Biochemist: The target is Permease from Leptospira, possibly one domain of it, with this sequence: MAVANSKTKKVKTQGWNLKNQKGNWKPMDLVWEESSGAVAPEFRYGKQYHLVAGQNKILLTRKVFRANNQILNETKEVSSKLYESWMQKLFQTGITTLTFESPPTEIITGVSYNYVSFQLGSAKSRFYYRLEERKEPSWKQKNTIIHIIERMKP
The starting binder is a nanobody, and both chains are numbered sequentially as shown: QVQLQESGGGSVQAGGSLTLSCAASGYTDSIYRMGWFRQAPGKENEGVAAIRVKDGSTTYADSVKGRFTISRDNAKDTVYLRMNSLKPEDTAIYYCASSEFRGFGPFFFQYWGQGTQVTVSS

In silico complex, binder last:
Amino acid sequence: MAVANSKTKKVKTQGWNLKNQKGNWKPMDLVWEESSGAVAPEFRYGKQYHLVAGQNKILLTRKVFRANNQILNETKEVSSKLYESWMQKLFQTGITTLTFESPPTEIITGVSYNYVSFQLGSAKSRFYYRLEERKEPSWKQKNTIIHIIERMKP
Amino acid sequence: QVQLQESGGGSVQAGGSLTLSCAASGYTDSIYRMGWFRQAPGKENEGVAAIRVKDGSTTYADSVKGRFTISRDNAKDTVYLRMNSLKPEDTAIYYCASSEFRGFGPFFFQYWGQGTQVTVSS
Repeated sequence: MAVANSKTKKVKTQGWNLKNQKGNWKPMDLVWEESSGAVAPEFRYGKQYHLVAGQNKILLTRKVFRANNQILNETKEVSSKLYESWMQKLFQTGITTLTFESPPTEIITGVSYNYVSFQLGSAKSRFYYRLEERKEPSWKQKNTIIHIIERMKP
Repeated sequence: QVQLQESGGGSVQAGGSLTLSCAASGYTDSIYRMGWFRQAPGKENEGVAAIRVKDGSTTYADSVKGRFTISRDNAKDTVYLRMNSLKPEDTAIYYCASSEFRGFGPFFFQYWGQGTQVTVSS
């Protein structure tokens, strides 16, 4: 009696796996916030991109503020295919290998710090930056992460 | 879309107390954090205290810890700054500000009041 190929994998259990053993999305939270800093009012901007996955939904919130005007404020559901594509790109950057930095010591000072914060299950990373740091050669990895996030659209 | 109105400023002798109020109106459901900033003559704008709307957690500048208390009236969308043991160096224009963003620092706050003067004389 011969035994055919015995299995088809239906559930992913590796660290890359975006779903739990029941097929629901693992809790995922990704936040990017960036502001122009101390520039003339007509050039000021503030941006928040917030991607949240859990259970059976993936939501992308995008808020954009320019020259004191709200340009964009929406929350939309994102398809599984698009979410998986973004997460593949983020994992390829090594986002999970970054440290989870503490907030700046004087978080309500006259200085603003931009940041990316990421969590997928127990894996987490976070980094703070000022805009000029994106130009430094040592920032290639982090700048690629920011670039992926800022291009997200539902 | 959010309007902020401060009140409660004035003159006081060193060691005295004042309480500032800031009432928010408009799209107040969008507010994530409210805070107080101040600008003294010849100095840059600095953060004083902030409160997160969701859970009431607070943050203070080191220069005011133990002397100032920020609090919020959930029913009225109003934030207070109780200032005790005032010093001449607390003299400044105090601004209420609100933010939809989670980021740190004044450039993440979108809406600002007009400011209220606090003067502390020796």
Every structure and every outcome we discuss is computed, so a change in binding here is a prediction and not a measurement.

Biochemist: The starting design is our first reference. Its Glu100, in CDR3, forms a salt bridge with the target's Lys63. Does the mutation Glu100Asp make this a weaker binder?

Structural biologist: Yes, a much weaker binder, by prediction. With Asp100 the model no longer settles on a reliable placement against the target. Asp keeps the negative charge but is shorter, so it probably reaches Lys63 less well. The reference is unchanged.

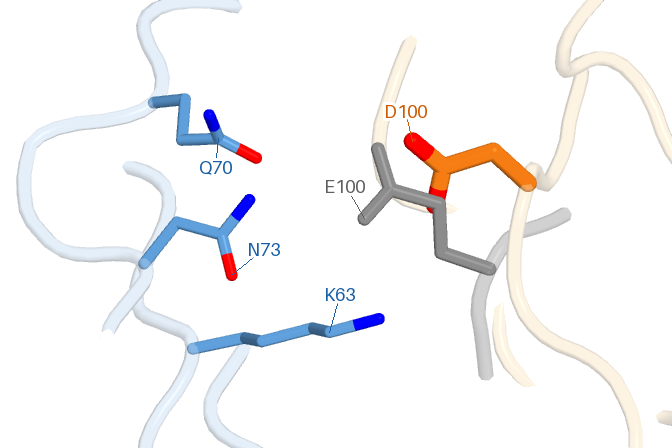
Close-up of Glu100Asp, with the old side chain in gray, the new one in orange and target residues Lys63, Gln70 and Asn73 in blue. Throughout, dashed lines are the polar contacts of just the one model drawn; the text goes by what most predictions agree on, which may be fewer bonds.

Biochemist: Next is Gly105Asp, also in CDR3. Gly105 makes only light contact with the target's Ile107, Thr109, Val111 and Ser112. How does the mutation compare with the reference?

Structural biologist: It probably underperforms the reference by a wide margin. The model finds no trustworthy position for the Asp105 variant. The likely problem is a charged side chain where there was none, close to Ile107 and Val111. We stay with the starting design.

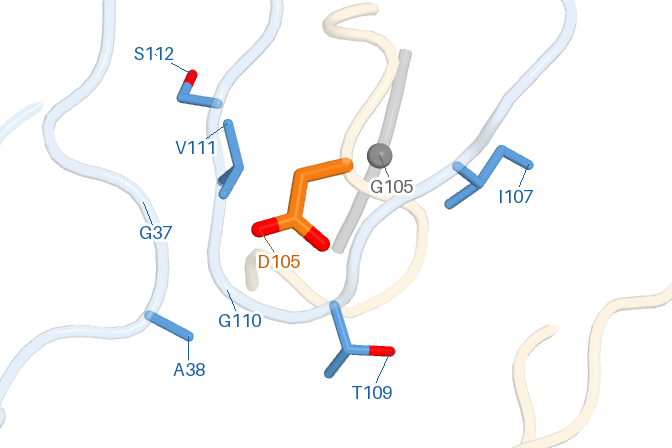
Close-up of Gly105Asp, with target residues Gly37, Ala38, Ile107, Thr109, Gly110, Val111 and Ser112.

Biochemist: Arg102 in CDR3 touches the target through its backbone, which hydrogen-bonds to Glu33. Were the binder to carry Arg102Asn, how would it fare?

Structural biologist: Likely worse than the reference, though not drastically. The predicted interface loses its definition. The contacts don't explain why, since Asn also has a backbone that could make that bond. The starting design remains the reference.

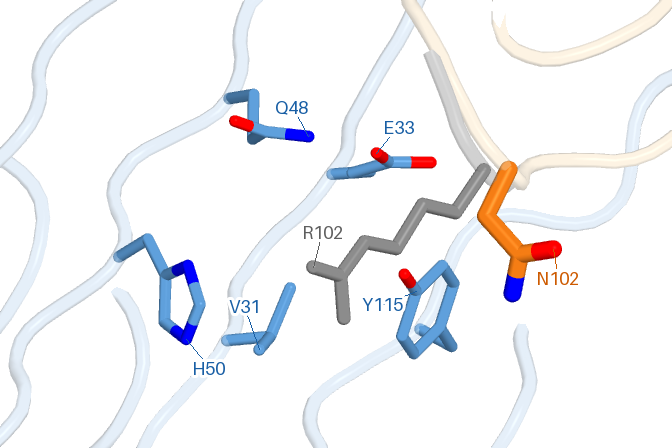
Close-up of Arg102Asn, with target residues Val31, Glu33, Gln48, His50 and Tyr115.

Biochemist: This step pairs two CDR3 mutations, Phe101Met and Phe109Tyr. Phe101 packs against the target's Glu33, Gly46, Gln48 and Phe65, while Phe109 has no steady target contact. What is the expected outcome?

Structural biologist: Likely improved relative to the reference. Met101 packs against Glu33, Gly46 and Lys47, and Tyr109 still has no steady contact. Elsewhere, the binder's Thr59 loses its contact with the target's Ile108. Nothing in these contacts accounts for the gain, and the pair can't be separated. Both mutations carry forward in the new reference.

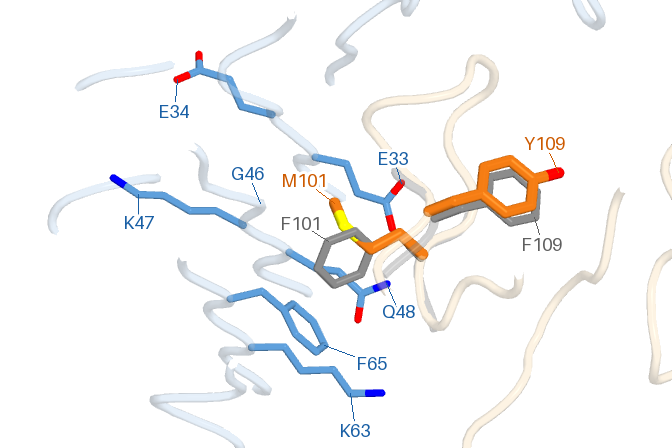
Close-up of Phe101Met and Phe109Tyr, with target residues Glu33, Glu34, Gly46, Lys47, Gln48, Lys63 and Phe65.

Biochemist: Back to Gly105, which still only grazes Ile107, Thr109, Val111 and Ser112 of the target. Does Gly105Leu weaken the binder?

Structural biologist: Yes, it is predicted to be a far weaker binder. No dependable placement emerges with Leu105. Leu is uncharged and greasy, so charge can't be the whole story at this position; bulk is the likelier common problem. The reference stands.

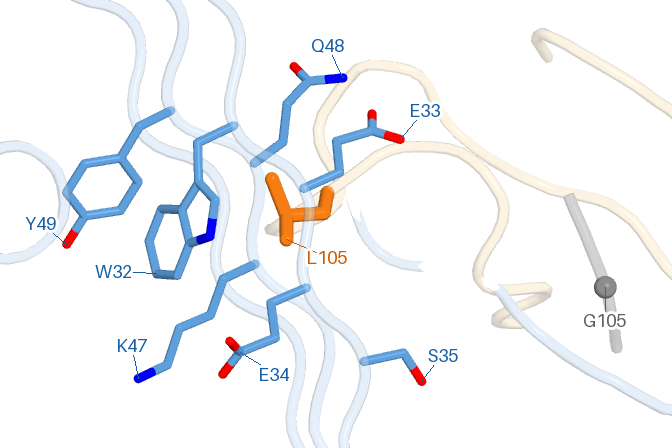
Close-up of Gly105Leu, laid onto the earlier design's pose, with target residues Trp32, Glu33, Glu34, Ser35, Lys47, Gln48 and Tyr49.

Biochemist: And Gly105Pro, at the same lightly touching position? How does that compare with the reference?

Structural biologist: It probably falls well short of the reference. Again the model can't place the variant with confidence. Pro is both bulkier and more rigid than Gly, and either property could disturb the loop here. The reference keeps Gly105.

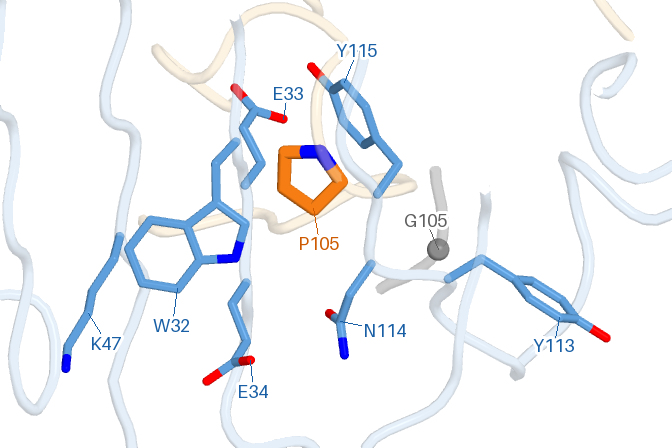
Close-up of Gly105Pro, laid onto the earlier design's pose, with target residues Trp32, Glu33, Glu34, Lys47, Tyr113, Asn114 and Tyr115.

Biochemist: Phe108, in CDR3, packs against a run of target residues: Glu33, Glu34, Ser35, Ser112, Tyr113 and Asn114. Were the binder to carry Phe108Gly, how would it fare?

Structural biologist: Likely far worse than the reference. The predicted pose becomes unreliable. Gly has no side chain to fill the space of the aromatic ring, so the loss of that packing is the probable cause. Phe108 stays.

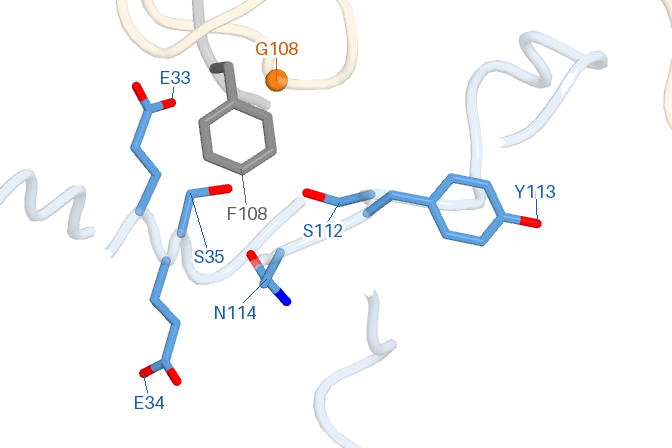
Close-up of Phe108Gly, with target residues Glu33, Glu34, Ser35, Ser112, Tyr113 and Asn114.

Biochemist: Phe104 in CDR3 packs against the target's Ile107. What is the expected outcome of Phe104Met?

Structural biologist: Likely comparable to the reference. Met104 packs against the same Ile107. Both side chains are large and hydrophobic, which probably lets one stand in for the other. With no predicted gain, the reference keeps Phe104.

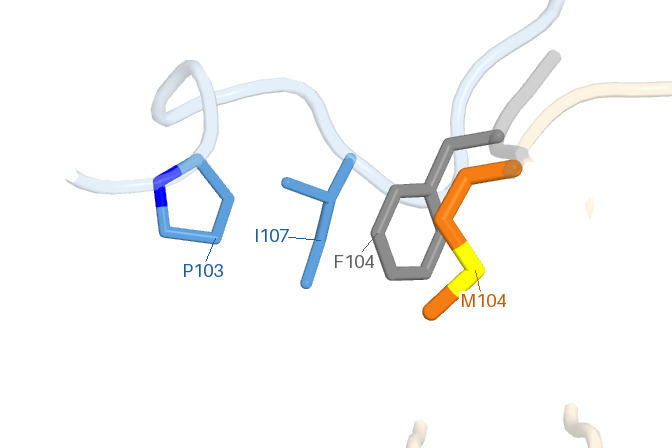
Close-up of Phe104Met, with target residues Pro103 and Ile107.

Biochemist: Phe107, again in CDR3, packs against the target's Gly37, Ala38 and Ser112, and its backbone hydrogen-bonds to Ser35 and Ser112. Does Phe107Gly make a weaker binder?

Structural biologist: Not weaker; stronger, in fact, by prediction. Gly107 gives up the side-chain packing but keeps both backbone hydrogen bonds. The large ring was perhaps contributing little against such small target residues. Gly107 joins the reference.

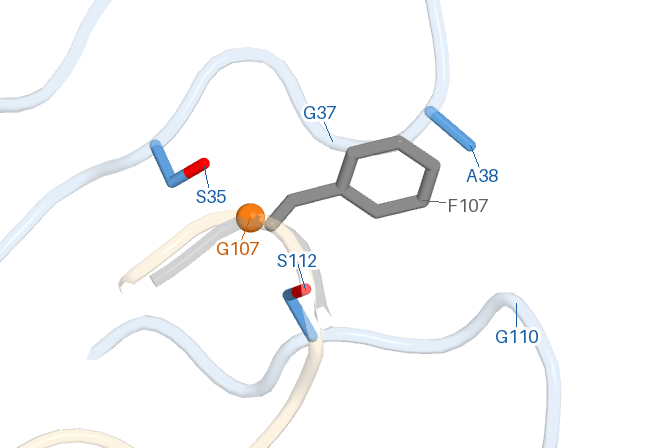
Close-up of Phe107Gly, with target residues Ser35, Gly37, Ala38, Gly110 and Ser112.

Biochemist: We return to Arg102, whose backbone bonds to the target's Glu33. How does Arg102Phe compare with the reference?

Structural biologist: It probably outperforms the reference. Phe102 keeps the backbone bond and adds packing against the target's Val31, Glu33, Gln48 and His50. Nearby, the binder's Glu100 exchanges its salt bridge with Lys63 for a backbone hydrogen bond to the same residue, and Phe108 loses Asn114. The broad new aromatic packing is the likely benefit. Phe102 carries forward.

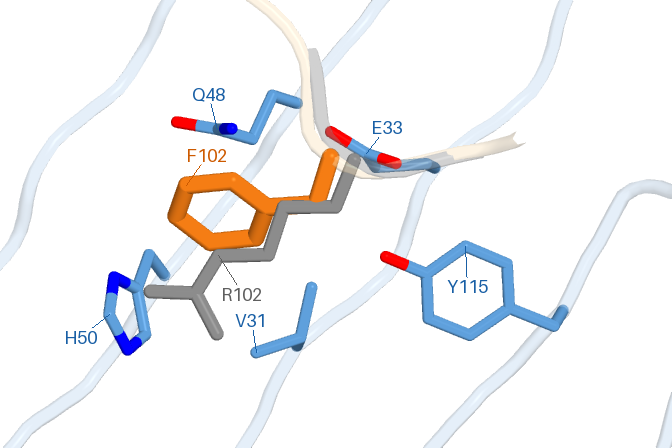
Close-up of Arg102Phe, with target residues Val31, Glu33, Gln48, His50 and Tyr115.

Biochemist: Phe108 now packs against the target's Glu33, Glu34, Ser35, Ser112 and Tyr113. Were the binder to carry Phe108Val, how would it fare?

Structural biologist: Likely far worse than the reference. Val108 makes only faint contact with Ser35 and Phe65, and the binder's Glu100 loses both its backbone bond to Lys63 and its packing on Phe65. Val is hydrophobic but probably too small to replace the ring. Phe108 stays in the reference.

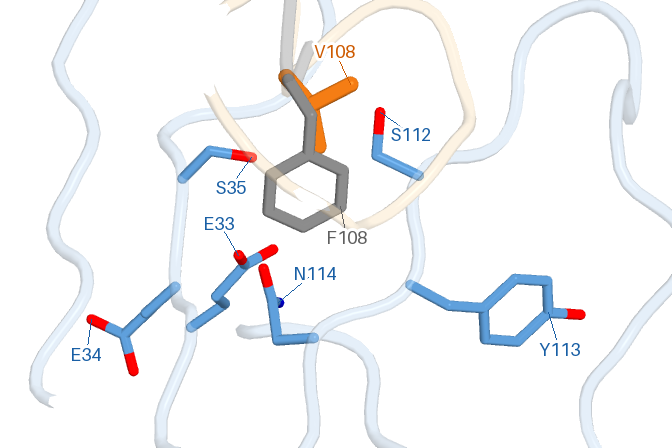
Close-up of Phe108Val, with target residues Glu33, Glu34, Ser35, Ser112, Tyr113 and Asn114.

Biochemist: Now CDR2, where Thr59 packs against the target's Ile107. What outcome is expected of Thr59Tyr?

Structural biologist: Likely improved relative to the reference. Tyr59 packs against Ile108 instead, and the binder's Ala61 and Phe104 gain contact with Ile108 too. A larger, aromatic side chain probably covers this hydrophobic patch better than Thr. Tyr59 enters the reference.

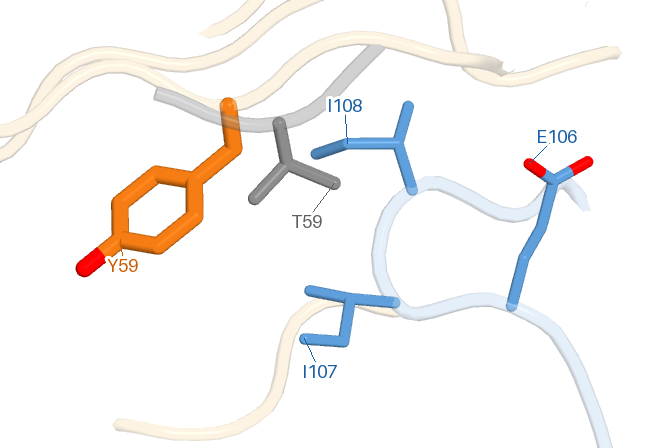
Close-up of Thr59Tyr, with target residues Glu106, Ile107 and Ile108.

Biochemist: Phe108 currently packs against the target's Glu33, Glu34, Ser35 and Tyr113. Phe108Tyr would keep an aromatic ring there. Is the result a weaker binder?

Structural biologist: Yes, much weaker, by prediction. The binder takes up a different pose, in which Tyr108 packs against the target's Ala38 and hydrogen-bonds to Arg44. The added hydroxyl probably doesn't suit the original site. The reference retains Phe108.

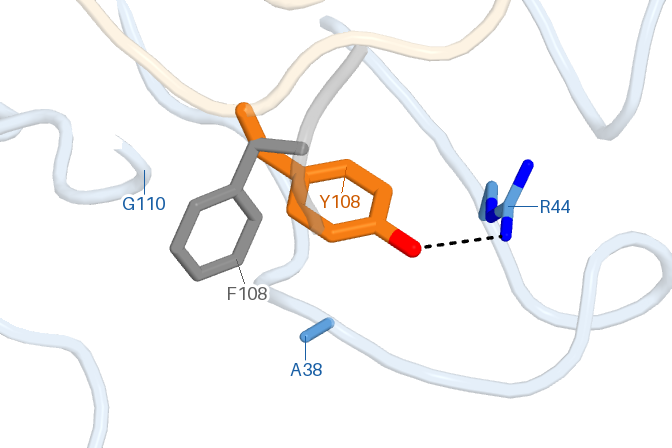
Close-up of Phe108Tyr, with the old binder laid onto the new pose and target residues Ala38, Arg44 and Gly110.

Biochemist: This step combines Phe102Ile and Pro106Ala, both in CDR3. Phe102 packs against the target's Val31, Glu33, Gln48 and His50 and makes its backbone bond to Glu33; Pro106 packs against Gly110 and Val111. How does the pair compare with the reference?

Structural biologist: It probably underperforms the reference badly. Neither new residue has a dependable modelled position. Both replacements are smaller, so lost packing is plausible, but the step can't say which mutation does the damage. Neither is kept.

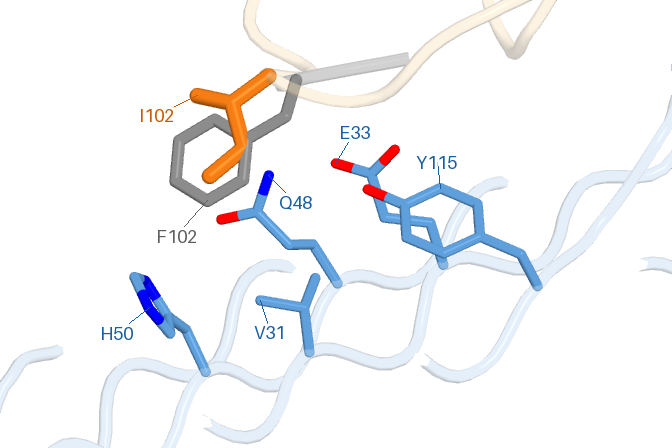
Close-up of Phe102Ile, from the step that also carries Pro106Ala, with target residues Val31, Glu33, Gln48, His50 and Tyr115.

Biochemist: Gly103, in CDR3, makes a backbone hydrogen bond to the target's Glu33. Were the binder to carry Gly103Phe, how would it fare?

Structural biologist: Likely far worse than the reference. The model gives no convincing placement. A large side chain probably doesn't fit where the loop runs so close to the target. Gly103 remains.

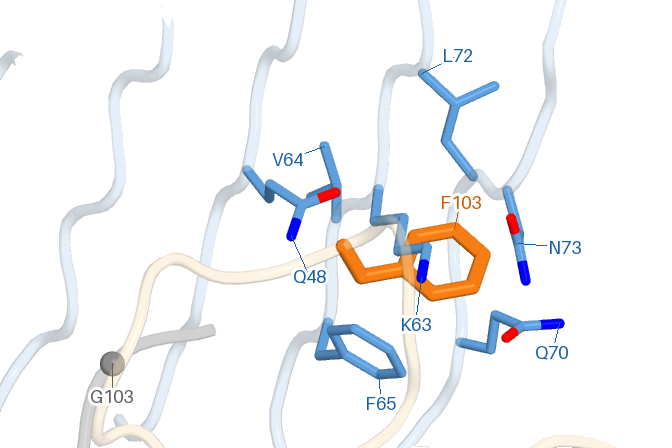
Close-up of Gly103Phe, laid onto the earlier design's pose, with target residues Gln48, Lys63, Val64, Phe65, Gln70, Leu72 and Asn73.

Biochemist: Pro106Asn now comes alone. Pro106 packs against the target's Gly110 and Val111. What is the expected outcome?

Structural biologist: Likely impaired relative to the reference, and heavily. The pose shifts, and Asn106 packs against Ile107 instead. Glu100 regains its salt bridge with Lys63 and Phe104 gains Pro103 and Tyr128, but Tyr59 loses Ile108 and Asp62 loses its backbone bond to the target's Glu106. Polar Asn is probably a poor substitute for Pro beside Val111. Pro106 stays.

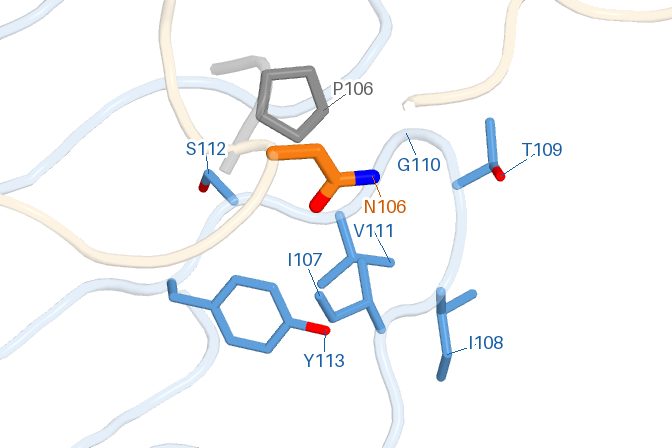
Close-up of Pro106Asn, with target residues Ile107, Ile108, Thr109, Gly110, Val111, Ser112 and Tyr113.

Biochemist: Phe104 now packs against both Ile107 and Ile108 of the target. Does Phe104Tyr make a weaker binder?

Structural biologist: Yes, a weaker binder, by prediction. Tyr104 keeps Ile107 but loses Ile108. The binder's Ala61 also loses Ile108, Asp62 its backbone bond to Glu106, and Met101 its contact with Phe65. The extra hydroxyl is probably unwelcome against the isoleucines. The reference keeps Phe104.

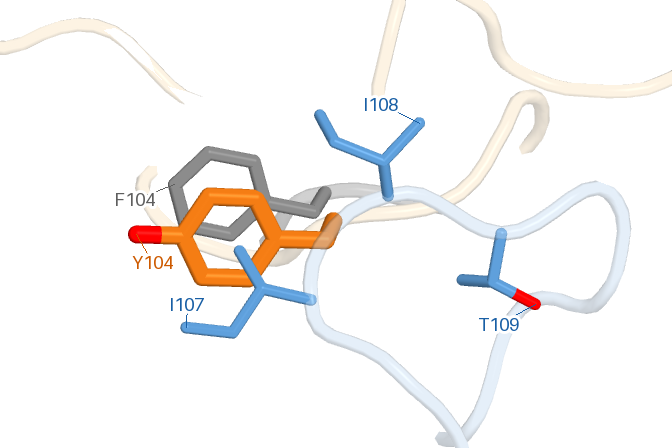
Close-up of Phe104Tyr, with target residues Ile107, Ile108 and Thr109.

Biochemist: Which design finishes as the best?

Structural biologist: The current reference, carrying Thr59Tyr, Phe101Met, Arg102Phe, Phe107Gly and Phe109Tyr. It is predicted to be far better than the starting design, with a confidently modelled interface. Its sequence is: QVQLQESGGGSVQAGGSLTLSCAASGYTDSIYRMGWFRQAPGKENEGVAAIRVKDGSTYYADSVKGRFTISRDNAKDTVYLRMNSLKPEDTAIYYCASSEMFGFGPGFYQYWGQGTQVTVSS

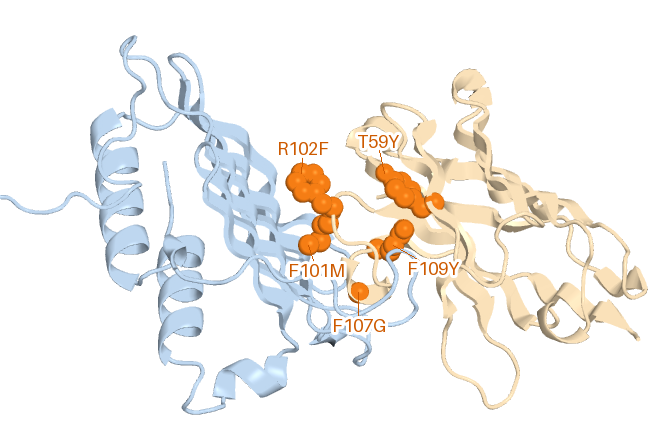
The whole final complex, with the target in pale blue, the binder in pale orange and the side chains that differ from the start as orange spheres.

Biochemist: What, then, does this target want from a binder?

Structural biologist: The predictions favor a CDR3 that alternates hydrophobic anchors with small residues. Phe108 is the strictest anchor: Gly, Val and Tyr all fare far worse, so it seems to need a full-sized ring without a hydroxyl. Position 102 favors Phe over Arg, and Asn does worse than Arg. Position 104 wants a large hydrophobic side chain facing Ile107 and Ile108: Phe and Met come out level, while Tyr falls behind.

Biochemist: And where should bulk be avoided?

Structural biologist: At 105, where Asp, Leu and Pro all fail by prediction, and at 103, where Phe does. Position 107 also favors Gly over Phe, with its backbone still bonding to the target. Pro106 is best kept, given the result with Asn; the Ala variant is harder to read because it came with Phe102Ile. Glu100 is preferred to the shorter Asp near Lys63, although its contact there need not be a salt bridge. In CDR2, Tyr59 suits the Ile108 patch better than Thr. Met101 and Tyr109 are favored only as a pair, so their separate contributions remain open.